The target is a putative pterin-4-alpha-carbinolamine dehydratase from Rhodanobacteraceae.

Target sequence: MTLTELARLHCQSRHGSPPLGSLQAQELLALLPGWNLADGGRALQRRLDFPDFQRTLGFINAVGYIANQQDHHPDLQAAYGFCELTWTTHDTGGLSLNDFICAARCQALIDG

Starting nanobody binder, numbered sequentially: QVKLQESGGGLVQPGGSLRLSCASSVPISDFYVMGWYRQAPGKQRELVAGIKDDGRTKYADSVKGRFTISRDDAKNTVFLQMNSLTTEDTAVYYCNALLLDSRIGEEYWGQGTQVTVSS

Predicted starting complex, target first:
């Protein structure tokens, strides 16, 4: 499994599902350099720095497009030169595969 | 449609051994990673052992040297050999598998099998 293959997967409803197993989360995290687990392993987080606000907002808009397409949305924190993305799945009380799919799709924006 | 069924649990005395099996309704070569988790009453579910499609294994510190995970692709089964059991190993043991297809990924859990270590 590669980052590119992970980014091609589609989010699904996780209603009624338990959180993703911690081993499964760690193995998926290994595909996402620069991303970290947060909130005791219940969230997946990435901070990105940009040279100016225009590029920061451009990235945020692209993330918004992905989130709407996948019907799965991050928490965002941003200022002039950075954006911090936090993915979690409230329906599970922790992580789901959706978080890793969305992170991979965001990483594809960063790399491309 | 994918189903995981655990078996092999039971009552055992401290120092004893058990072997758990997790049978899959689909080839286990299709899974990216499989694992065993356990949950004792009043505690959170915790990883025990895992095995990847390439055969690499991982163990919780509390079970290293005592437990061995293995797979038999011909039988579509993952095993957990548990030796030198203590009362701290008493829990429901769950099989878990992550399937990553070309478009969709899914995580599957078994129903669980009770392991009780008691004198």
């Amino acid at each position: 499994m590669t980052l590119t293959e992970l980014a091609r997967l589609h989010c699904q409803s996780r209603h009624g599902s338990p959180p993703l197993g911690s081993l499964q989360a760690q193995e998926l995290l290994a595909l996402l350099p620069g991303w970290n687990l947060a909130d005791g392993g219940r969230a997946l987080q990435r901070r990105l720095d940009f040279p100016d606000f225009q590029r920061t907002l451009g990235f945020i808009n692209a993330v918004g497009y992905i989130a709407n397409q996948q019907d799965h949305h991050p928490d965002l924190q941003a200022a002039y030169g950075f954006c911090e993305l936090t993915w979690t799945t409230h329906d599970t009380g922790g992580l789901s595969l959706n978080d890793f799919i969305c992170a991979a799709r965001c990483q594809a924006l960063i790399d491309g | 449609q994918v189903k995981l069924q655990e078996s092999g649990g039971g009552l055992v005395q401290p120092g004893g051994s058990l072997r758990l099996s997790c049978a899959s309704s689909v080839p286990i070569s299709d899974f990216y990673v499989m694992g065993w988790y356990r949950q004792a009453p009043g505690k959170q579910r915790e990883l025990v052992a895992g095995i990847k499609d390439d055969g690499r294994t991982k163990y919780a510190d509390s079970v290293k040297g005592r437990f061995t995970i293995s797979r038999d692709d011909a039988k579509n089964t993952v095993f957990l050999q548990m030796n030198s059991l203590t009362t701290e190993d008493t829990a429901v043991y769950y099989c878990n598998a992550l399937l990553l297809d070309s478009r969709i990924g899914e995580e599957y859990w078994g129903q669980g099998t009770q392991v009780t270590v008691s004198s």

All structures and binding effects described here are computed predictions, and none has been measured.

Problem: Do the binder mutations tyrosine 32 to methionine, leucine 99 to isoleucine, arginine 103 to proline and glutamate 107 to leucine make a better or worse binder?

Solution: A far worse predicted binder, so the starting design remains the parent sequence. No reliable binding pose emerges. Proline lacks an amide hydrogen and may disrupt the backbone hydrogen bond between Arg103 and target His10, while leucine cannot reproduce Glu107's bond to the backbone of target Gly21.

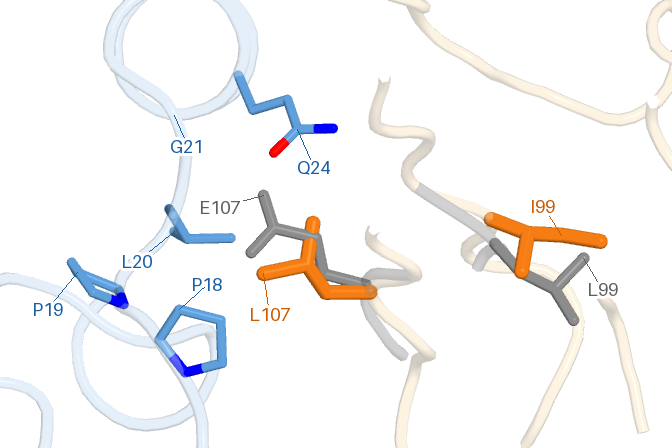
Glutamate 107 to leucine and leucine 99 to isoleucine, old side chains gray and new orange, with target Leu20, Gly21 and Gln24 in blue. Each close-up shows one of several predicted models, with close polar atoms joined by dashes; the text counts only contacts that most of the models share.

Problem: How do tyrosine 32 to phenylalanine, aspartate 101 to glutamate and glutamate 107 to leucine affect recognition?

Solution: Predicted recognition suffers greatly. Phe32 extends its packing beyond target Met1 to Glu27, Leu28 and Leu31, and Glu101 stays peripheral. Leu107, however, rests against target Gln24, giving up the Leu20 packing and Gly21 bond. That loss, along with others elsewhere, may outweigh the gains.

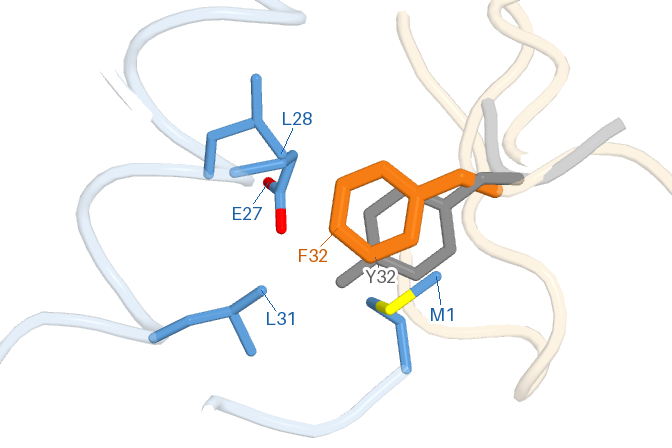
Tyrosine 32 to phenylalanine, with target Met1, Glu27, Leu28 and Leu31.

Problem: With arginine 103 to leucine, glycine 105 to tyrosine and glutamate 107 to tryptophan, is binding better, worse or the same?

Solution: Far worse, as modelled, with no dependable pose. In the parent sequence, Gly105's backbone bonds to target Arg14, and Glu107 to target Gly21. Bulky rings may not fit this stretch of CDR3, the third binding loop.

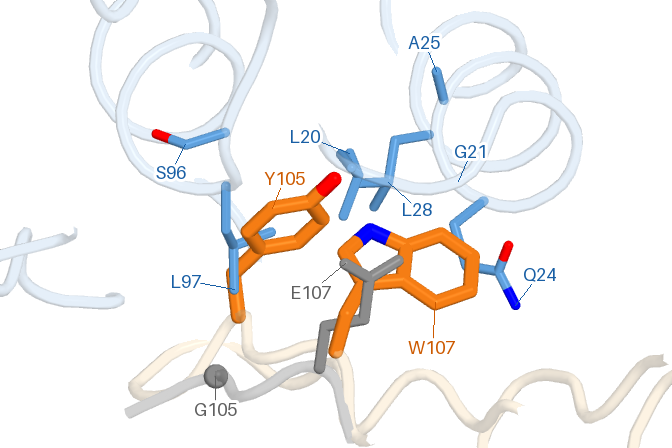
Glycine 105 to tyrosine and glutamate 107 to tryptophan, overlaid on the parent's pose, with target Leu20, Gln24 and Leu97.

Problem: State whether aspartate 101 to glutamate, serine 102 to lysine and arginine 103 to aspartate are favourable or unfavourable together.

Solution: Neither; the prediction looks neutral, and the parent sequence stays. Positions 101 and 102 still only graze target Leu9. Asp103 loses arginine's packing and backbone bond with target His10, so the contacts do not explain the unchanged outcome.

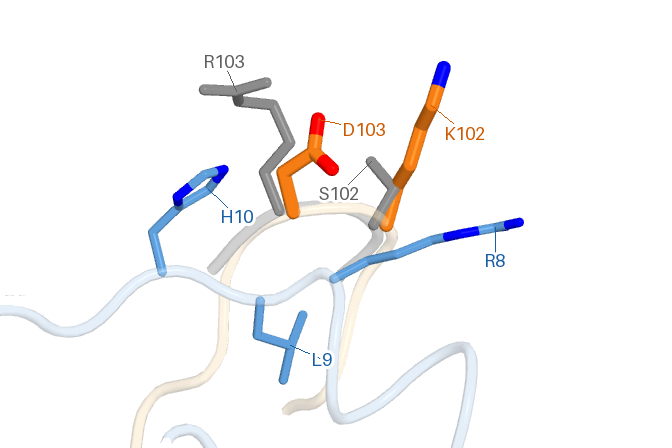
Arginine 103 to aspartate and serine 102 to lysine, with target Arg8, Leu9 and His10.

Problem: Do isoleucine 51 to valine, aspartate 101 to glutamate, serine 102 to leucine and arginine 103 to tyrosine make a better or worse binder?

Solution: A better predicted binder, which becomes the parent sequence. Tyr103 keeps the contacts with target His10 and adds packing against Arg8, plausibly because an aromatic ring suits an arginine neighbour better than another positive charge does. The other mutated residues make little contact, though none is tested alone. Binder Val33 gains a backbone bond to target Gln24 as binder Tyr37 loses its bond there.

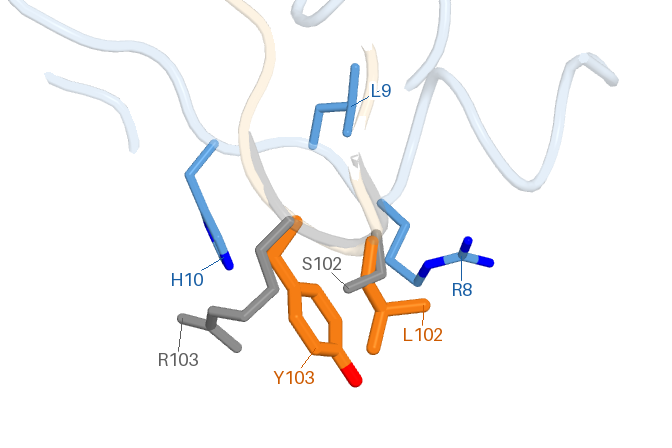
Arginine 103 to tyrosine and serine 102 to leucine, with target Arg8, Leu9 and His10.

Problem: What do tyrosine 32 to phenylalanine, leucine 102 to isoleucine and tyrosine 103 to glutamine do to recognition?

Solution: Predicted recognition suffers. Phe32 adds packing against target Glu27 and Leu28, and Ile102 remains marginal. Gln103 holds target His10 but loses Arg8, suggesting that the tyrosine ring contributes something beyond the backbone bond.

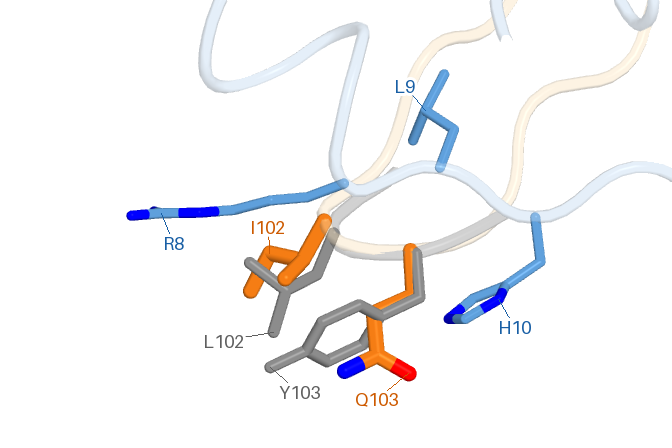
Tyrosine 103 to glutamine and leucine 102 to isoleucine, with target Arg8, Leu9 and His10.

Problem: How does a variant with tyrosine 32 to phenylalanine, aspartate 53 to asparagine and leucine 102 to lysine compare with the parent sequence?

Solution: Better in predicted binding, and all three mutations carry forward. Phe32 again reaches target Glu27 and Leu28, this time with binder Tyr103 retained; dropping the hydroxyl may suit this partly nonpolar patch. Lys102 packs against target Arg8, which leucine only brushes, and Asn53 makes no lasting contact. The credit cannot be divided.

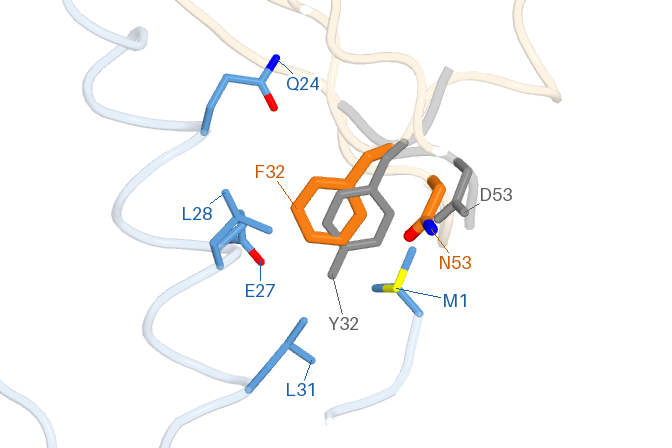
Tyrosine 32 to phenylalanine and aspartate 53 to asparagine, with target Met1, Glu27 and Leu28.

Problem: Are valine 51 to isoleucine, lysine 58 to glutamine and tyrosine 103 to aspartate favourable or unfavourable?

Solution: Strongly unfavourable for predicted binding. Gln58 drops lysine's hydrogen bond to target Gln26, while Ile51 only grazes target Leu23. Asp103 surrenders the hold on target Arg8 and His10, and binder Lys102 also loses its packing. A short acid seems a poor substitute for the ring, even beside arginine.

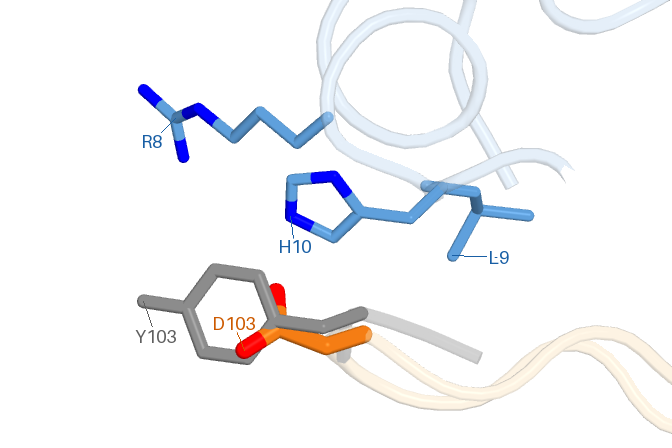
Tyrosine 103 to aspartate, with target Arg8, Leu9 and His10.

Problem: Do lysine 58 to tyrosine, alanine 97 to glutamine and leucine 98 to histidine give a better or worse binder?

Solution: A far worse predicted binder, whose placement is uncertain. The parent's Leu98 lies against Gln24 and Leu28 on a target helix. A polar ring there, next to an enlarged residue 97, may spoil the fit.

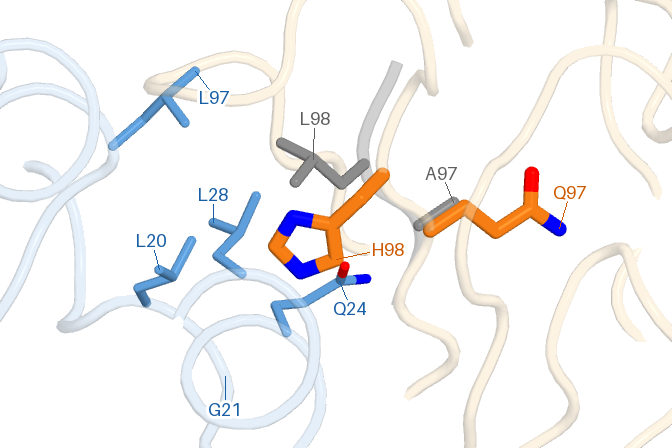
Leucine 98 to histidine and alanine 97 to glutamine, overlaid on the parent's pose, with target Gln24 and Leu28.

Problem: How does recognition respond to valine 51 to isoleucine, aspartate 54 to glutamate and lysine 58 to glutamine?

Solution: Predicted recognition improves, making this the parent sequence. The contacts do not explain why: Ile51 and Glu54 have no steady partners, and Gln58 loses the bond to target Gln26. Ile51 and Gln58 also appear in the latest Asp103 variant, which points to aspartate as the likely trouble in that step.

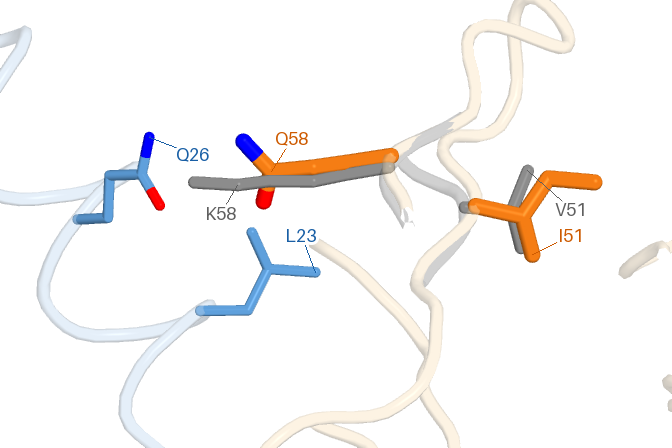
Lysine 58 to glutamine and valine 51 to isoleucine, with target Leu23 and Gln26.

Problem: Is binding better, worse or the same with asparagine 96 to serine, leucine 98 to isoleucine, tyrosine 103 to asparagine and glycine 105 to histidine?

Solution: Far worse, as computed, and without a trustworthy pose. In the parent sequence, Asn96 hydrogen-bonds to target Gln24 and Leu98 packs against it. Altering both while removing the Tyr103 ring may loosen several supports at once.

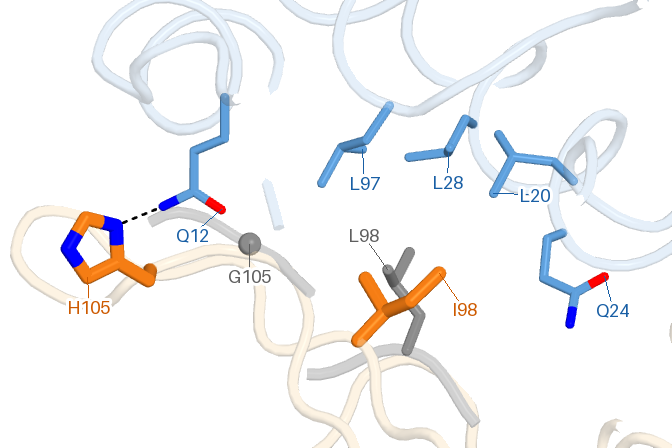
Glycine 105 to histidine and leucine 98 to isoleucine, with target Gln12, Gln24 and Leu97.

Problem: State whether glycine 50 to arginine, asparagine 96 to aspartate, glutamate 101 to arginine and tyrosine 103 to lysine are favourable or unfavourable.

Solution: Highly unfavourable in the prediction, which settles on no clear pose. Arg50 may crowd target Leu23, Asp96 puts a charge on the partner of target Gln24, and Arg101 and Lys103 could repel target Arg8.

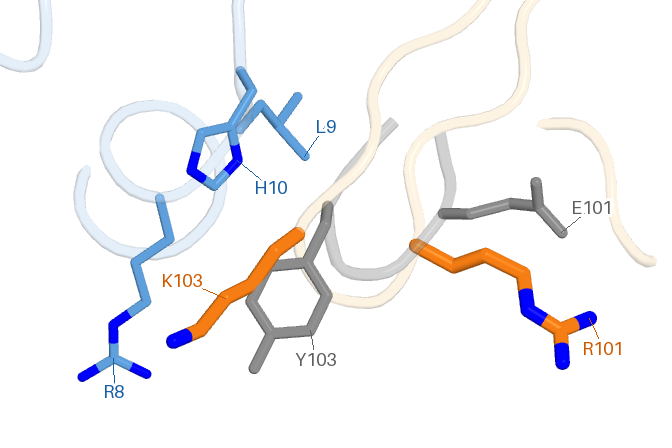
Tyrosine 103 to lysine and glutamate 101 to arginine, with target Arg8, Leu9 and His10.

Problem: Do tyrosine 103 to aspartate, isoleucine 104 to asparagine and glycine 105 to leucine yield a better or worse binder?

Solution: A far worse predicted binder. Leu105 gains packing against target Leu9, Leu28 and Leu97, and Asn104 stays peripheral. But Asp103 lets go of target Arg8 and His10, and binder Phe32 loses target Met1 and Leu28. The new hydrophobic contacts apparently cannot compensate.

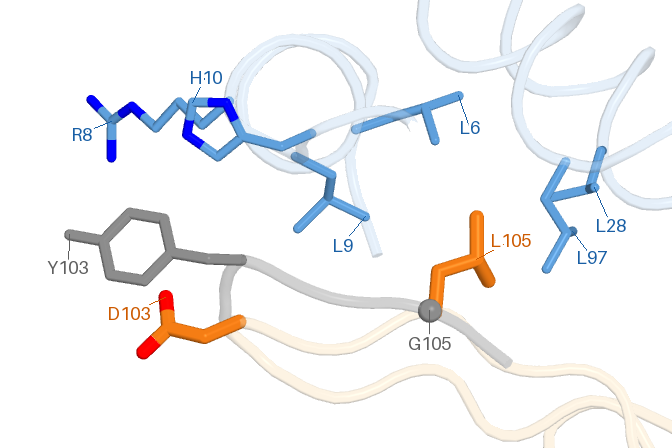
Glycine 105 to leucine and tyrosine 103 to aspartate, with target Arg8, His10, Leu28 and Leu97.

Problem: What is the effect on recognition of glycine 50 to aspartate, arginine 56 to lysine and leucine 98 to isoleucine?

Solution: Predicted recognition suffers greatly, leaving the pose unresolved. Asp50 would bring charge near the nonpolar target Leu23, lysine may not preserve Arg56's salt bridge with target Glu27, and isoleucine's different branching could disturb packing against target Gln24.

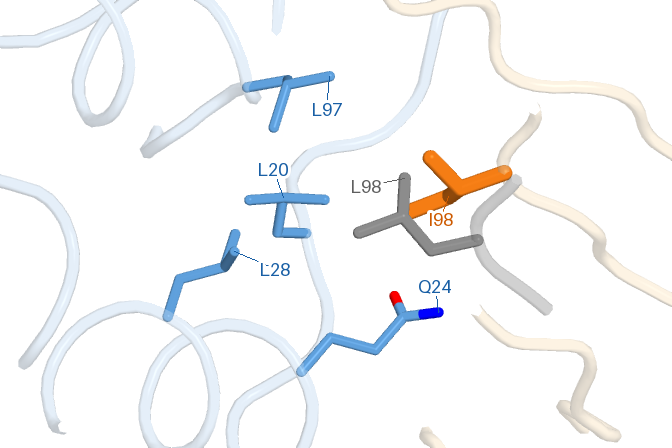
Leucine 98 to isoleucine, with target Leu20, Gln24, Leu28 and Leu97.

Problem: With phenylalanine 32 to tyrosine, glutamine 58 to lysine, lysine 102 to serine and tyrosine 103 to arginine, is binding better, worse or the same?

Solution: Far worse, as modelled. This step restores starting residues: Tyr32 loses target Leu28, Lys58 packs against target Leu23, and Ser102 stays marginal. Arg103 adds a hydrogen bond to target His10 but loses Arg8, suggesting that ring packing matters more here than extra hydrogen bonding.

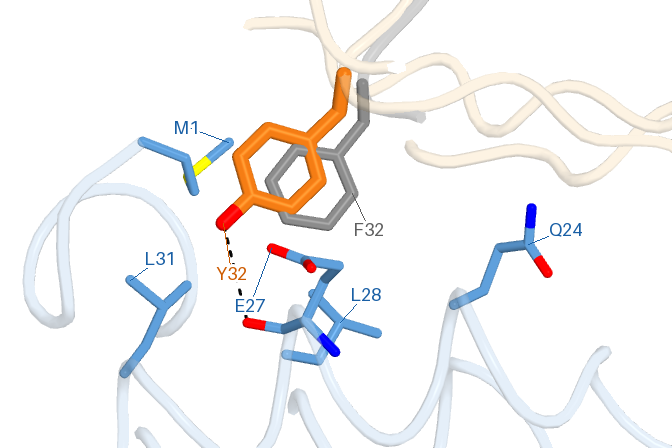
Phenylalanine 32 to tyrosine, with target Met1, Glu27 and Leu28.

Problem: Are arginine 56 to serine, leucine 98 to arginine and tyrosine 103 to histidine favourable or unfavourable?

Solution: Very unfavourable for predicted binding, with no convincing pose. Serine cannot form the salt bridge to target Glu27, Arg98 puts charge into a packing position, and histidine may cover target Arg8 less well. Any of these could contribute.

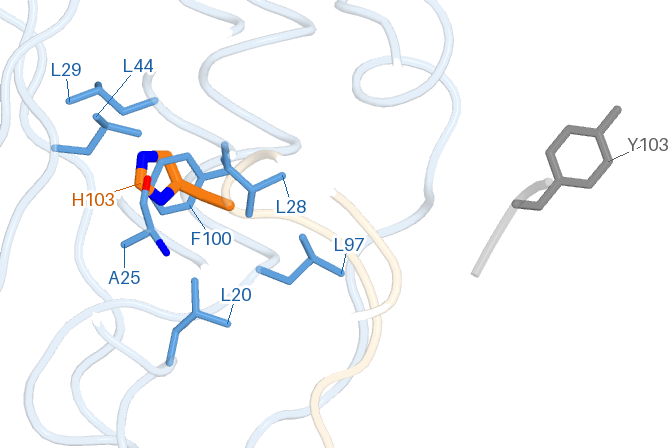
Tyrosine 103 to histidine, overlaid on the parent's pose, with target Leu20, Leu28 and Leu97.

Problem: Do tyrosine 103 to aspartate, glycine 105 to proline and glutamate 107 to leucine make a better or worse binder?

Solution: A far worse predicted binder. Asp103 trades target Arg8 and His10 for a backbone bond to Gln12, and Pro105 meets target Leu97. Leu107 leaves target Leu20 and Gly21 for Gln24, while binder Trp109 loses target Pro18 and Gly21. CDR3 appears to slip from its footholds.

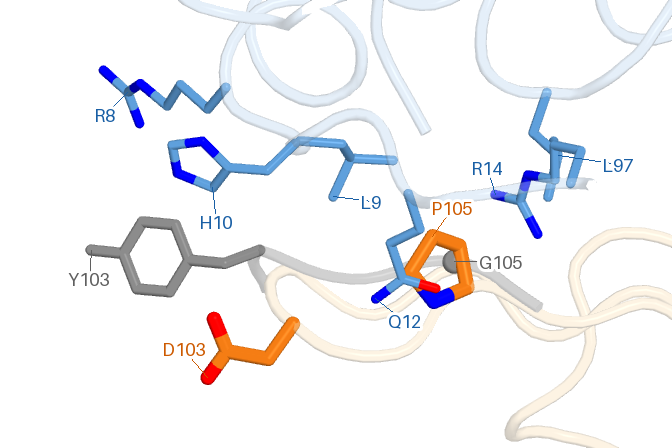
Glycine 105 to proline and tyrosine 103 to aspartate, with target Arg8, His10, Gln12 and Leu97.

The best design is the last parent sequence, predicted to bind far better than the start and modelled with confidence. It carries Phe32, Asn53, Glu54, Gln58, Glu101, Lys102 and Tyr103, with position 51 back at isoleucine.

Final sequence: QVKLQESGGGLVQPGGSLRLSCASSVPISDFFVMGWYRQAPGKQRELVAGIKNEGRTQYADSVKGRFTISRDDAKNTVFLQMNSLTTEDTAVYYCNALLLEKYIGEEYWGQGTQVTVSS

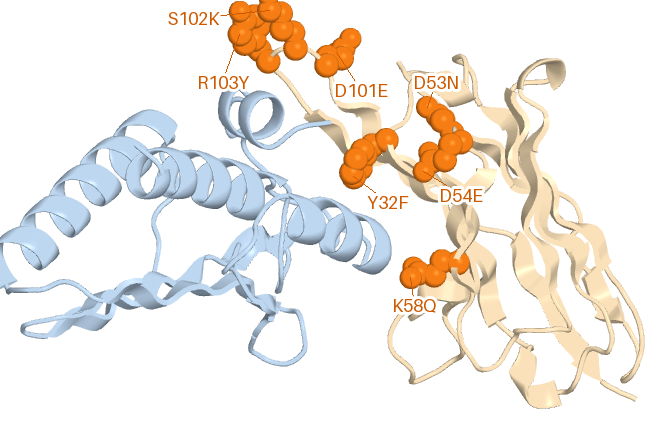
The final complex, target pale blue and binder pale orange, with side chains that differ from the start as orange spheres.

Because every step combines mutations, preferences at single positions are inferences. Along the target helix spanning Ser22 to Leu28, the predictions favour nonpolar packing from binder Phe32, Val33, Leu47 and Leu98, hydrogen bonds from Tyr37 and Asn96, and positive Lys52 and Arg56 facing target Glu27. Binder Leu100 covers the nonpolar target Met1 and Leu97.

Further along CDR3, they favour an aromatic Tyr103 against target Arg8 and His10, a compact Gly105, an acidic Glu106 paired with target Arg14, and Glu107 bonding to the backbone of target Gly21, with binder Trp109 packing nearby. They argue against replacing binder Asn96, Leu98, Tyr103 or Glu107, adding side chains at Gly50 or Gly105, and gaining hydrophobic contact at the expense of hydrogen bonds to the target's backbone.